# Designing against the aromatic face of a methyltransferase-family DNA-binding domain

A phenylalanine projects from a helix in the middle of this site, with a tyrosine one turn to one side and a histidine one turn to the other. The target is a methylated-DNA-[protein]-cysteine S-methyltransferase DNA-binding domain-containing protein from the Terrabacteria group, and the binder is a helical miniprotein of 92 residues. Every structure here is computed, and each reported effect is a prediction from the modelled interface, not a measurement.

Target sequence: MDSFFQRVFALVRQIPEGRVATYGQVARMIGEPRKARYVGFAVHQSPGVAGGVPCHRVVFKDGSLAPGFAFGGPEAQRTLLENEGVTFLPDGRVDMKACCWEA

Starting binder: DEVEKILKNAEKRLKYAKDMFAIAKKDAKASGKDVEDLEDEVEDILEELVEMYEEIKREAENSGDVKAIEKLYKKFLKYSKKFMKKIEKIIQ

Computed backbone of the complex, before any changes:
Amino acid sequence: MDSFFQRVFALVRQIPEGRVATYGQVARMIGEPRKARYVGFAVHQSPGVAGGVPCHRVVFKDGSLAPGFAFGGPEAQRTLLENEGVTFLPDGRVDMKACCWEA
Amino acid sequence: DEVEKILKNAEKRLKYAKDMFAIAKKDAKASGKDVEDLEDEVEDILEELVEMYEEIKREAENSGDVKAIEKLYKKFLKYSKKFMKKIEKIIQ
């Protein structure tokens, strides 16, 4: 039986390189639309890329990055995303029109 | 520099753990769930995480021994996993 956090991580693993998903999008896609805040906590507490979960690909609805992203903060998250081909607006937000995952 | 990264990361993880627990308790109460025993268990784990963070801080201030601090941080991360497993039962 898959727990809530296991379902979050399983979905996050499906986000393609070069794409991002929002916390709300992840919550809706696992059938838990009211638990976006728990998705946020889950991604922050995860082992990240080293544990095989690309939690850096989860961003806020407006494309802004998490201020408390594990293992280096928002600069590390931006670097990981840019290395994967994600583009950013001049104000530092992800270009959601171009990069938001449409699963 | 490496020591400061560990302290910053541990502090942030502890902050998010406290925030998640506060929200989980509020949501459980609003839903009428009887999870008091689980909440007590999570509180105990969170208290251990606080103590481990303070131990990392003391080691950083007293010795600055990077290997000792890394060992303490690995233990802290293990307890963070324990926290996640237990709080999940409250959330579900």

The central phenylalanine is target Phe41, flanked by Tyr38 and His44. The binder's first helix runs along all three, while its third helix meets target Phe5 near the N-terminus. Mutations are always in the binder, and each mutant is made from, and compared with, the best design so far.

## The patch around target Tyr38 and Phe41

The first mutant combines Asp27→Ser and Ile91→Leu. Asp27, in the first helix, hydrogen-bonds to target Tyr38. Ile91, at the end of the third, rests on target Phe5 and Tyr38, and its backbone hydrogen-bonds to target Lys35. The pair is predicted to be severely damaging, and no reliable complex emerges. Serine may be too short to reach the tyrosine, and leucine branches differently from isoleucine, but the two effects cannot be separated.

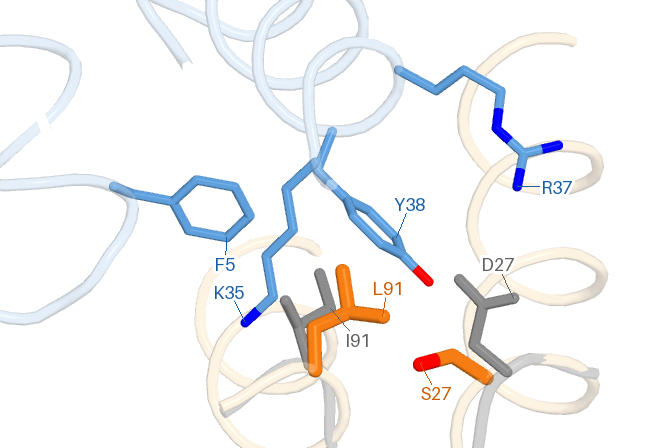
Ile91→Leu and Asp27→Ser are laid onto the earlier design's pose near target Phe5, Lys35, Arg37 and Tyr38, with old side chains gray, new ones orange and target residues blue. In every panel, a dashed line is a polar contact in that particular model; the text counts only contacts that most of the models share.

Met20→Asn and Asp27→Arg both alter the first helix. Met20 lies against target Phe5, Tyr38 and Phe41, and Asp27 supplies the hydrogen bond to Tyr38. Together they are predicted to impair binding greatly, leaving the binder's position uncertain. Asparagine would put a polar amide among aromatic rings, and arginine would bring a positive charge near target Arg37. Either could be responsible.

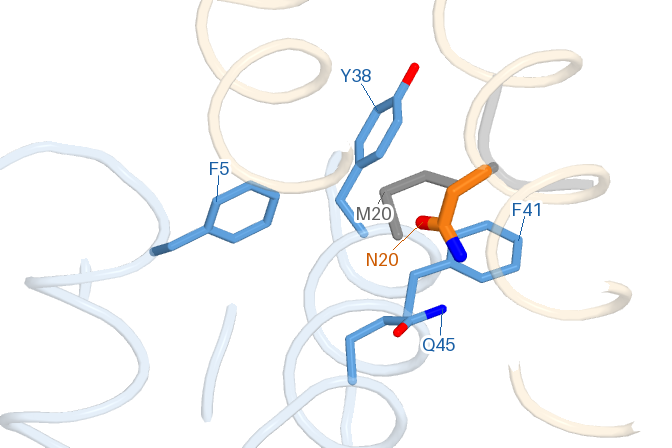
Met20→Asn is superimposed on the earlier design's pose, among target Phe5, Tyr38, Phe41 and Gln45.

Tyr16→His changes a first-helix ring that sits against target Phe41 and His44. This is predicted to be tolerated, with essentially no change. The histidine keeps both neighbors and also touches target Phe69, so a smaller, more polar ring seems to serve equally well. The starting design stays in place.

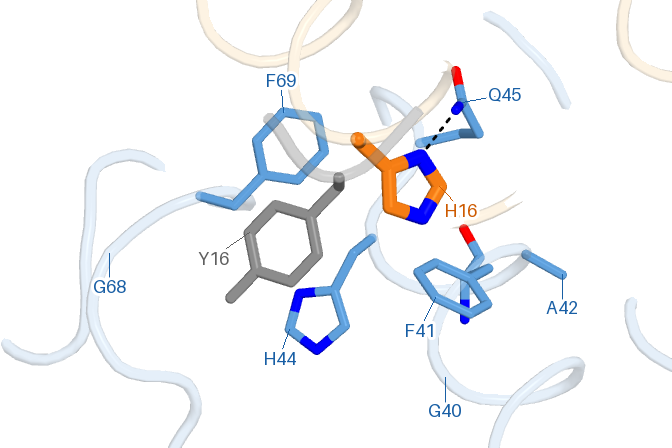
Tyr16→His is shown with target Phe41, His44, Gln45 and Phe69.

Asn9→Tyr comes with Ile91→Tyr. Asn9, early in the first helix, only grazes target Phe71, whereas Ile91 fits against target Phe5 and Tyr38. The prediction is that this mutant is very harmful, and it yields no trustworthy pose. A tyrosine may be too bulky for the space at position 91, though the new ring at position 9 could also interfere.

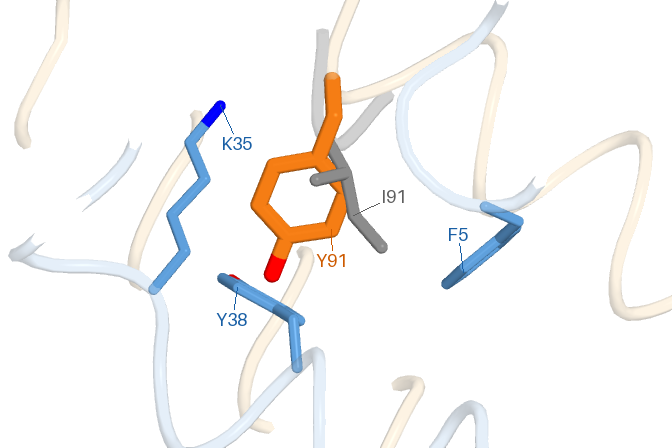
Ile91→Tyr is placed on the earlier design's pose beside target Phe5, Lys35 and Tyr38.

Glu88→Phe and Ile91→Ser lie a turn apart in the third helix. Glu88 hydrogen-bonds to target Ser3 and to the backbone of target Phe4 and Phe5, while Ile91 covers Phe5 and Tyr38. Binding is predicted to be heavily impaired, with no dependable arrangement of the chains. Phenylalanine cannot make the glutamate's hydrogen bonds and serine offers little nonpolar surface, so both mutations plausibly contribute.

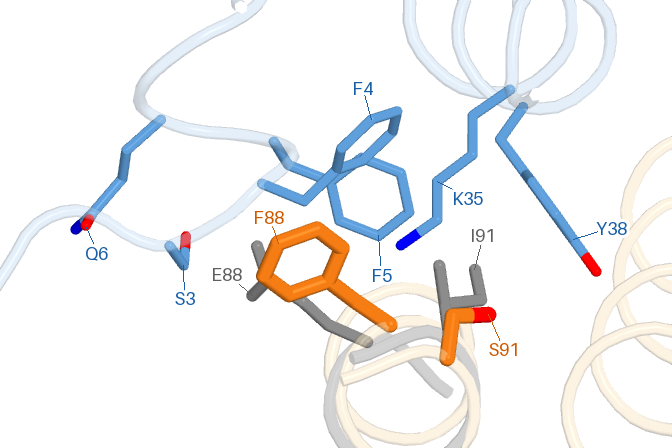
Glu88→Phe and Ile91→Ser are overlaid on the earlier design's pose, near target Ser3, Phe4, Phe5, Lys35 and Tyr38.

## Target His44 and the binder's C-terminal end

Lys12→His replaces a first-helix residue that makes only glancing contact with target His44, Gly68 and Gly73. The mutation is predicted to be advantageous. His12 hydrogen-bonds to target His44 and lies against Phe69 and Ala70 in the neighboring target loop. Elsewhere, binder Lys8 reaches Phe69 and binder Asp27 forms a salt bridge with target Arg37. A compact ring that can both pack and hydrogen-bond probably suits this spot better than a flexible lysine. This becomes the best design so far.

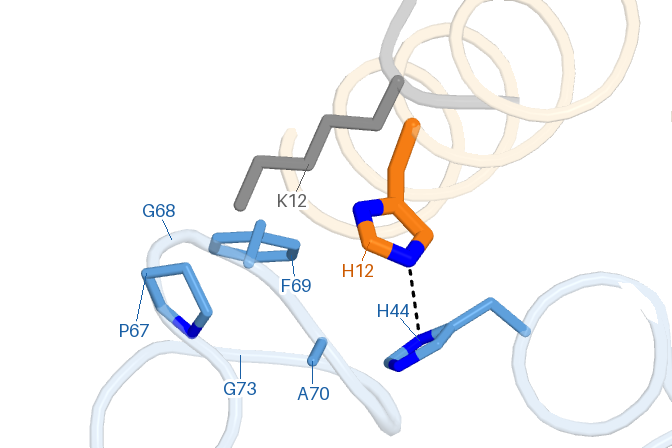
Lys12→His is shown with target His44, Gly68, Phe69, Ala70 and Gly73.

Ile91→Val removes one carbon from the side chain resting on target Phe5 and Tyr38. It is predicted to be harmful. Valine keeps the backbone hydrogen bond to target Lys35 and touches target Phe4, Lys35 and Tyr38, but no longer Phe5. The salt bridge from binder Asp27 also disappears. The extra reach of isoleucine may be what lets it span Phe5 and Tyr38, and it is retained.

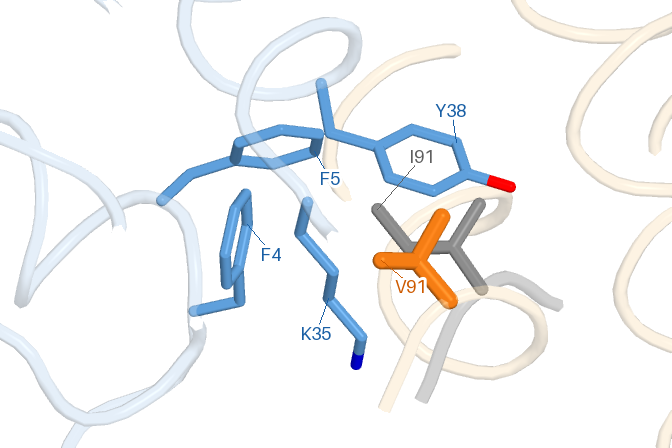
Ile91→Val is shown among target Phe4, Phe5, Lys35 and Tyr38.

Gln92→Glu alters the binder's terminal residue, which brushes target Asp2, Ser3, Phe4 and Lys35. The exchange is predicted to be harmless, bringing no real gain either, and is not adopted. Glutamate has only faint contact with Lys35. The salt bridge between binder Asp27 and target Arg37 is lost here too, which suggests that it matters little and is an unlikely explanation for the valine result.

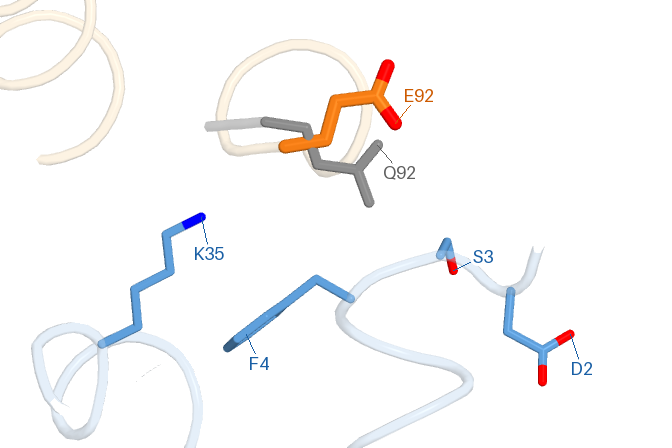
Gln92→Glu is shown near target Asp2, Ser3, Phe4 and Lys35.

Tyr16→His returns, now with Met84→Leu. Tyr16 contacts target Phe41 and His44, and Met84, in the third helix, contacts target Phe5, Ala42 and Gln45. This combination is predicted to impair binding. His16 touches only His44, Leu84 trades Ala42 for target Phe9, and the binder's Asp27 salt bridge is again absent. Branched leucine may fit less well than flexible methionine. However, His16 was tolerated before His12 was its neighbor, so the loss cannot be pinned on leucine alone.

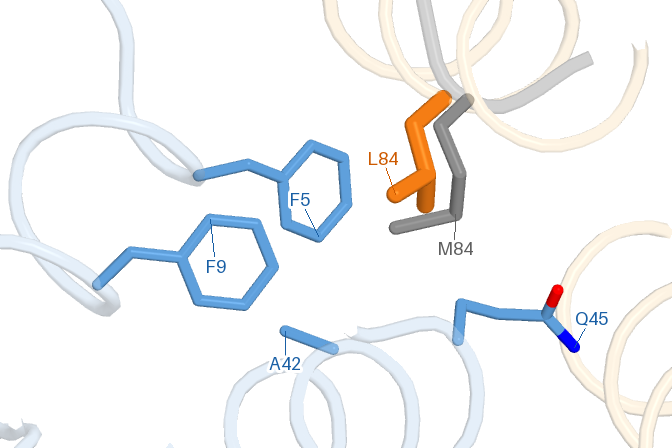
Met84→Leu is shown with target Phe5, Phe9, Ala42 and Gln45.

Glu88→Tyr tests, on its own, the residue bonded to target Ser3 and the backbone of Phe4 and Phe5. The effect is predicted to be severely damaging, and the model cannot place the binder with confidence. Backbone NH groups at the start of a helix lack partners within that helix, and a carboxylate is well suited to cap them. A large ring probably both removes this cap and crowds the site, which also fits the earlier mutant with phenylalanine here.

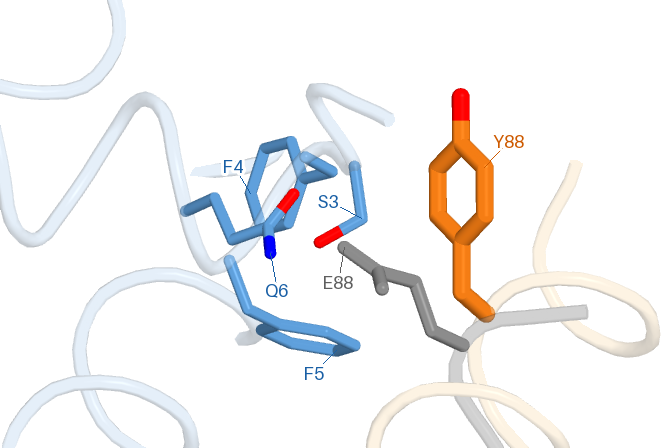
Glu88→Tyr is laid onto the earlier design's pose against target Ser3, Phe4, Phe5 and Gln6.

Tyr16→Glu is paired with Tyr73→Arg. Tyr16 leans on target Phe41 and His44, while Tyr73, in the third helix, has no consistent contact with the target. This mutant is predicted to improve binding. Glu16 keeps both contacts, reaches target Phe69 and adds a hydrogen bond to His44, whereas Arg73 makes no lasting contact. Binder Arg13 gains a hydrogen bond to the backbone of target Pro47, and binder His12 leaves target Ala70. The new bond to His44 is an attractive explanation, although an indirect effect of Arg73 remains possible. Both mutations are carried forward.

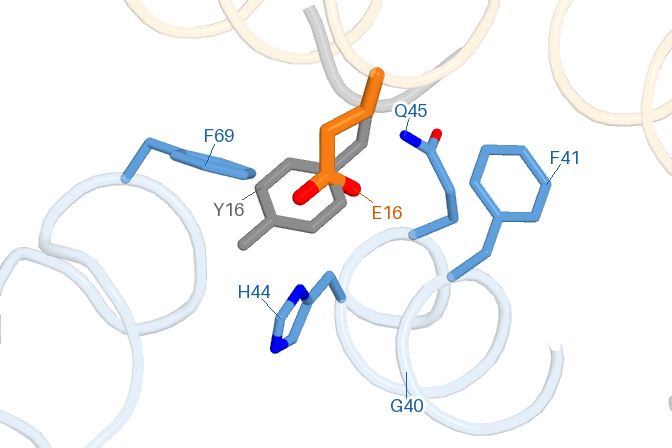
Tyr16→Glu is shown with target Phe41, His44, Gln45 and Phe69.

## The edge at target Gly48 and Val49

Leu77→Lys changes a third-helix residue that lies on target Gly48. It is predicted to be damaging. The lysine finds no stable contact, and binder Lys81 loses target Val49. Binder Arg13 exchanges its hydrogen bonds to the backbone of target Gln45 and Pro47 for one to that of His44, while binder Ile23 gains contact with target Phe41. Glycine leaves a shallow surface that leucine can cover, and a charged side chain probably prefers solvent.

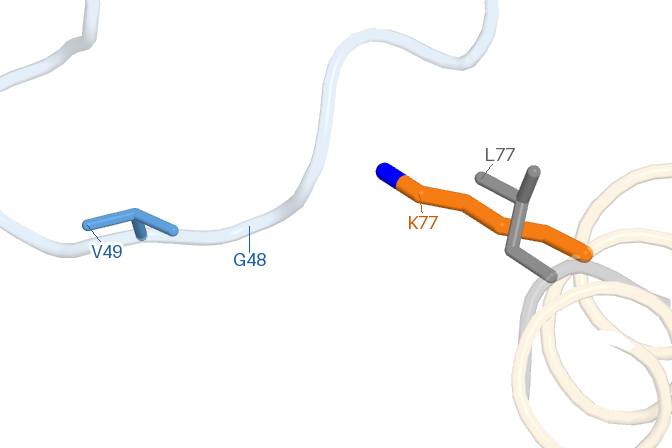
Leu77→Lys is shown beside target Gly48 and Val49.

Leu77→Tyr puts a ring in place of the same contact with target Gly48. A harmful effect is predicted. Tyrosine does not settle on the target, and binder Arg13 loses its bond to target Pro47, although binder Glu16 gains one to target Gln45. Since neither a charged chain nor an aromatic ring holds the contact, leucine's size and shape seem to matter, and it stays.

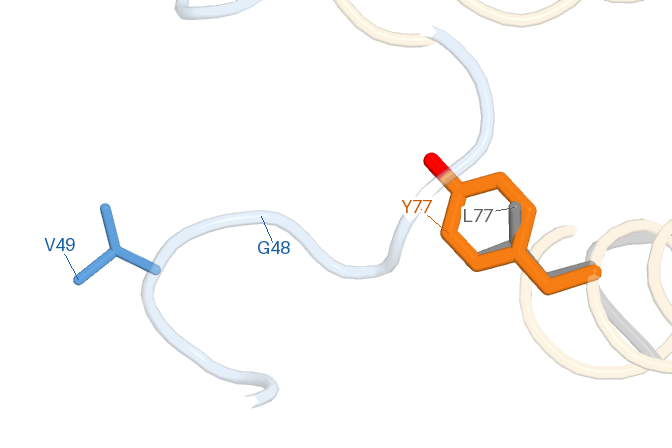
Leu77→Tyr is shown beside target Gly48 and Val49.

## Target Arg37, Tyr38 and the N-terminal helix

Ala24→Arg accompanies Gln92→Thr. Ala24, in the first helix, just reaches target Tyr38, and Gln92 lightly touches target Ser3, Phe4 and Lys35. The two are predicted to be highly damaging, and no credible pose is found. Alanine's slight contact may conceal a tight space with no room for arginine. Position 92 accepted glutamate earlier, which points toward position 24 without clearing threonine.

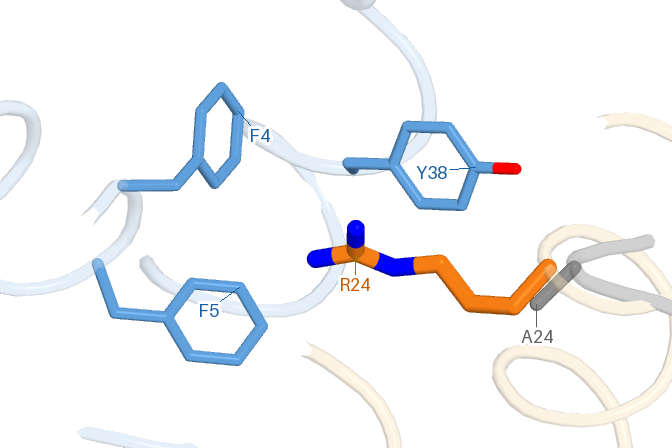
Ala24→Arg is superimposed on the earlier design's pose, near target Phe4, Phe5 and Tyr38.

Met20→Val and Ile23→Asp change neighboring turns of the first helix. Met20 now contacts target Tyr38 and Phe41, and Ile23 contacts target Arg37 and Tyr38. Impaired binding is predicted. Val20 keeps both rings, Asp23 forms a salt bridge with Arg37, and the backbones of binder residues 23 and 24 hydrogen-bond to Tyr38. Farther away, binder Arg73 touches target Phe71, but binder His12 loses target Phe69 and binder Arg13 shifts from target Gln45 to the His44 backbone. The new polar contacts may not repay the loss of nonpolar cover and the rearrangement along the helix.

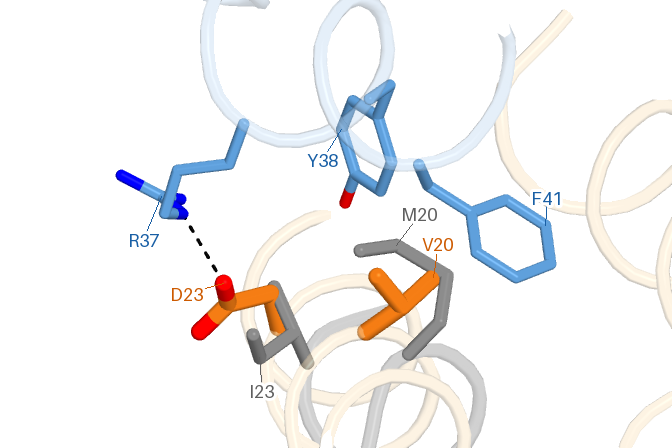
Met20→Val and Ile23→Asp are shown with target Arg37, Tyr38 and Phe41.

Lys5→Arg is combined with Met20→Val. Lys5, near the start of the first helix, has no persistent target contact, and Met20 sits on target Tyr38 and Phe41. This pair is predicted to be helpful and becomes the best design so far. Arg5 only skims target Gly72 and Val20 touches the same rings as methionine, so the contacts do not explain the gain, and neither mutation can claim it alone. The result does suggest that Asp23 was the liability in the preceding mutant.

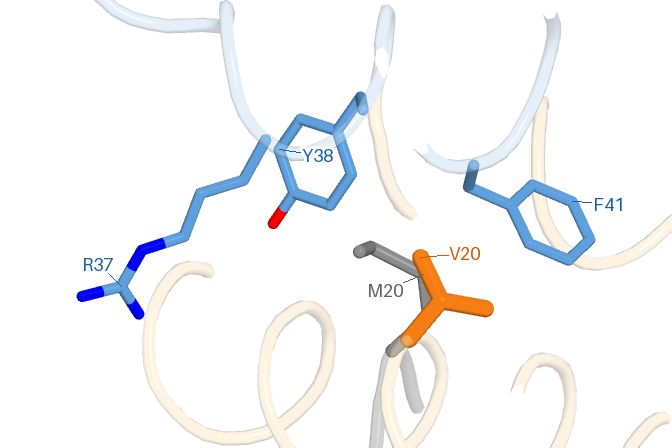
Met20→Val is shown with target Arg37, Tyr38 and Phe41.

Glu88→Gln comes with Gln92→Asp. Glu88 bonds to target Ser3 and the backbone of Phe4 and Phe5, and Gln92 now rests on Phe4 and hydrogen-bonds to its backbone. The mutant is predicted to be harmful. Gln88 keeps the Ser3 bond but loses those to the backbone, while Asp92 retains the Phe4 bond and touches Ser3. Binder Leu77 and Lys81 leave target Gly48 and Val49, and binder Ile91 loses its bond to target Lys35. New contacts from binder Asn9 to target Ala70 and binder Arg73 to target Phe71 do not compensate. A neutral amide is probably a poorer helix cap than a carboxylate, though Asp92 may share the blame.

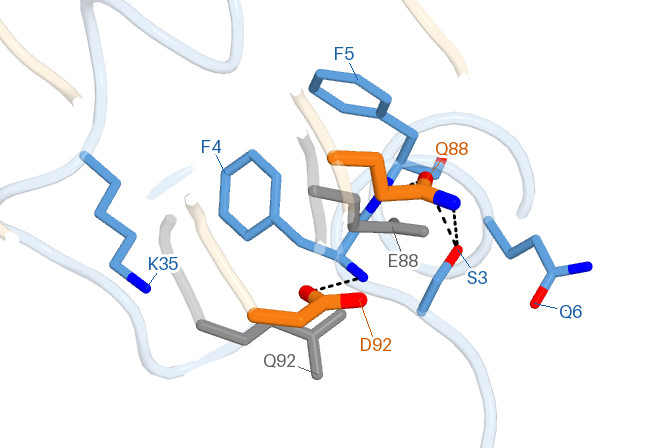
Glu88→Gln and Gln92→Asp are shown with target Ser3, Phe4, Phe5, Gln6 and Lys35.

## The interface as a whole

The best design overall carries Lys5→Arg, Lys12→His, Tyr16→Glu, Met20→Val and Tyr73→Arg. Its interface is modelled with confidence, and it is predicted to bind far better than the starting design.

Final binder: DEVERILKNAEHRLKEAKDVFAIAKKDAKASGKDVEDLEDEVEDILEELVEMYEEIKREAENSGDVKAIEKLRKKFLKYSKKFMKKIEKIIQ

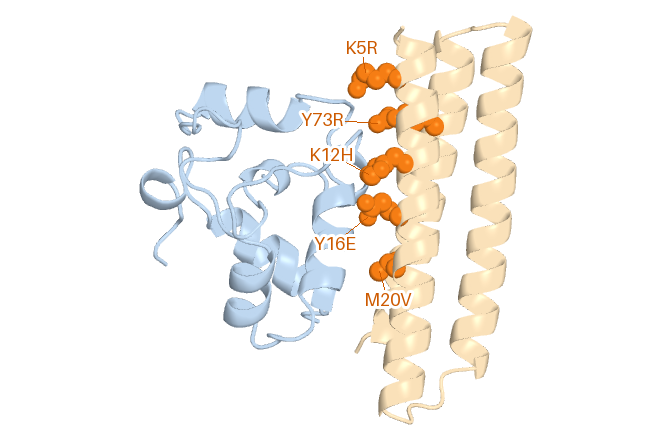
The final complex is shown with the target pale blue, the binder pale orange and the side chains that differ from the start as orange spheres.

The predictions favor nonpolar cover for target Phe5, Tyr38 and Phe41, supplied by binder Val20, Ile23, Phe83, Met84, Ile87 and Ile91. Shape matters, since even valine at position 91 falls short of isoleucine. At the edge, leucine at binder position 77 is preferred over lysine or tyrosine for target Gly48.

Around that core, the predictions favor specific polar partners. Binder Glu88 caps the target's N-terminal helix, Asp27 bonds to target Tyr38, and Arg13 holds the backbone of target Gln45. Binder His12 lies on the target's Phe69 loop, and Glu16 bonds to target His44. The evidence for residues 12, 77, 88 and 91 includes single mutations, while the rest comes mainly from paired mutations or modelled contacts.

The predictions argue against an aromatic ring at binder position 88 and, less firmly, against a neutral amide there, bulk at 24 or 91, and polar side chains at 20 or 23. A salt bridge to target Arg37 is not predicted to be worth giving up nonpolar packing on Tyr38.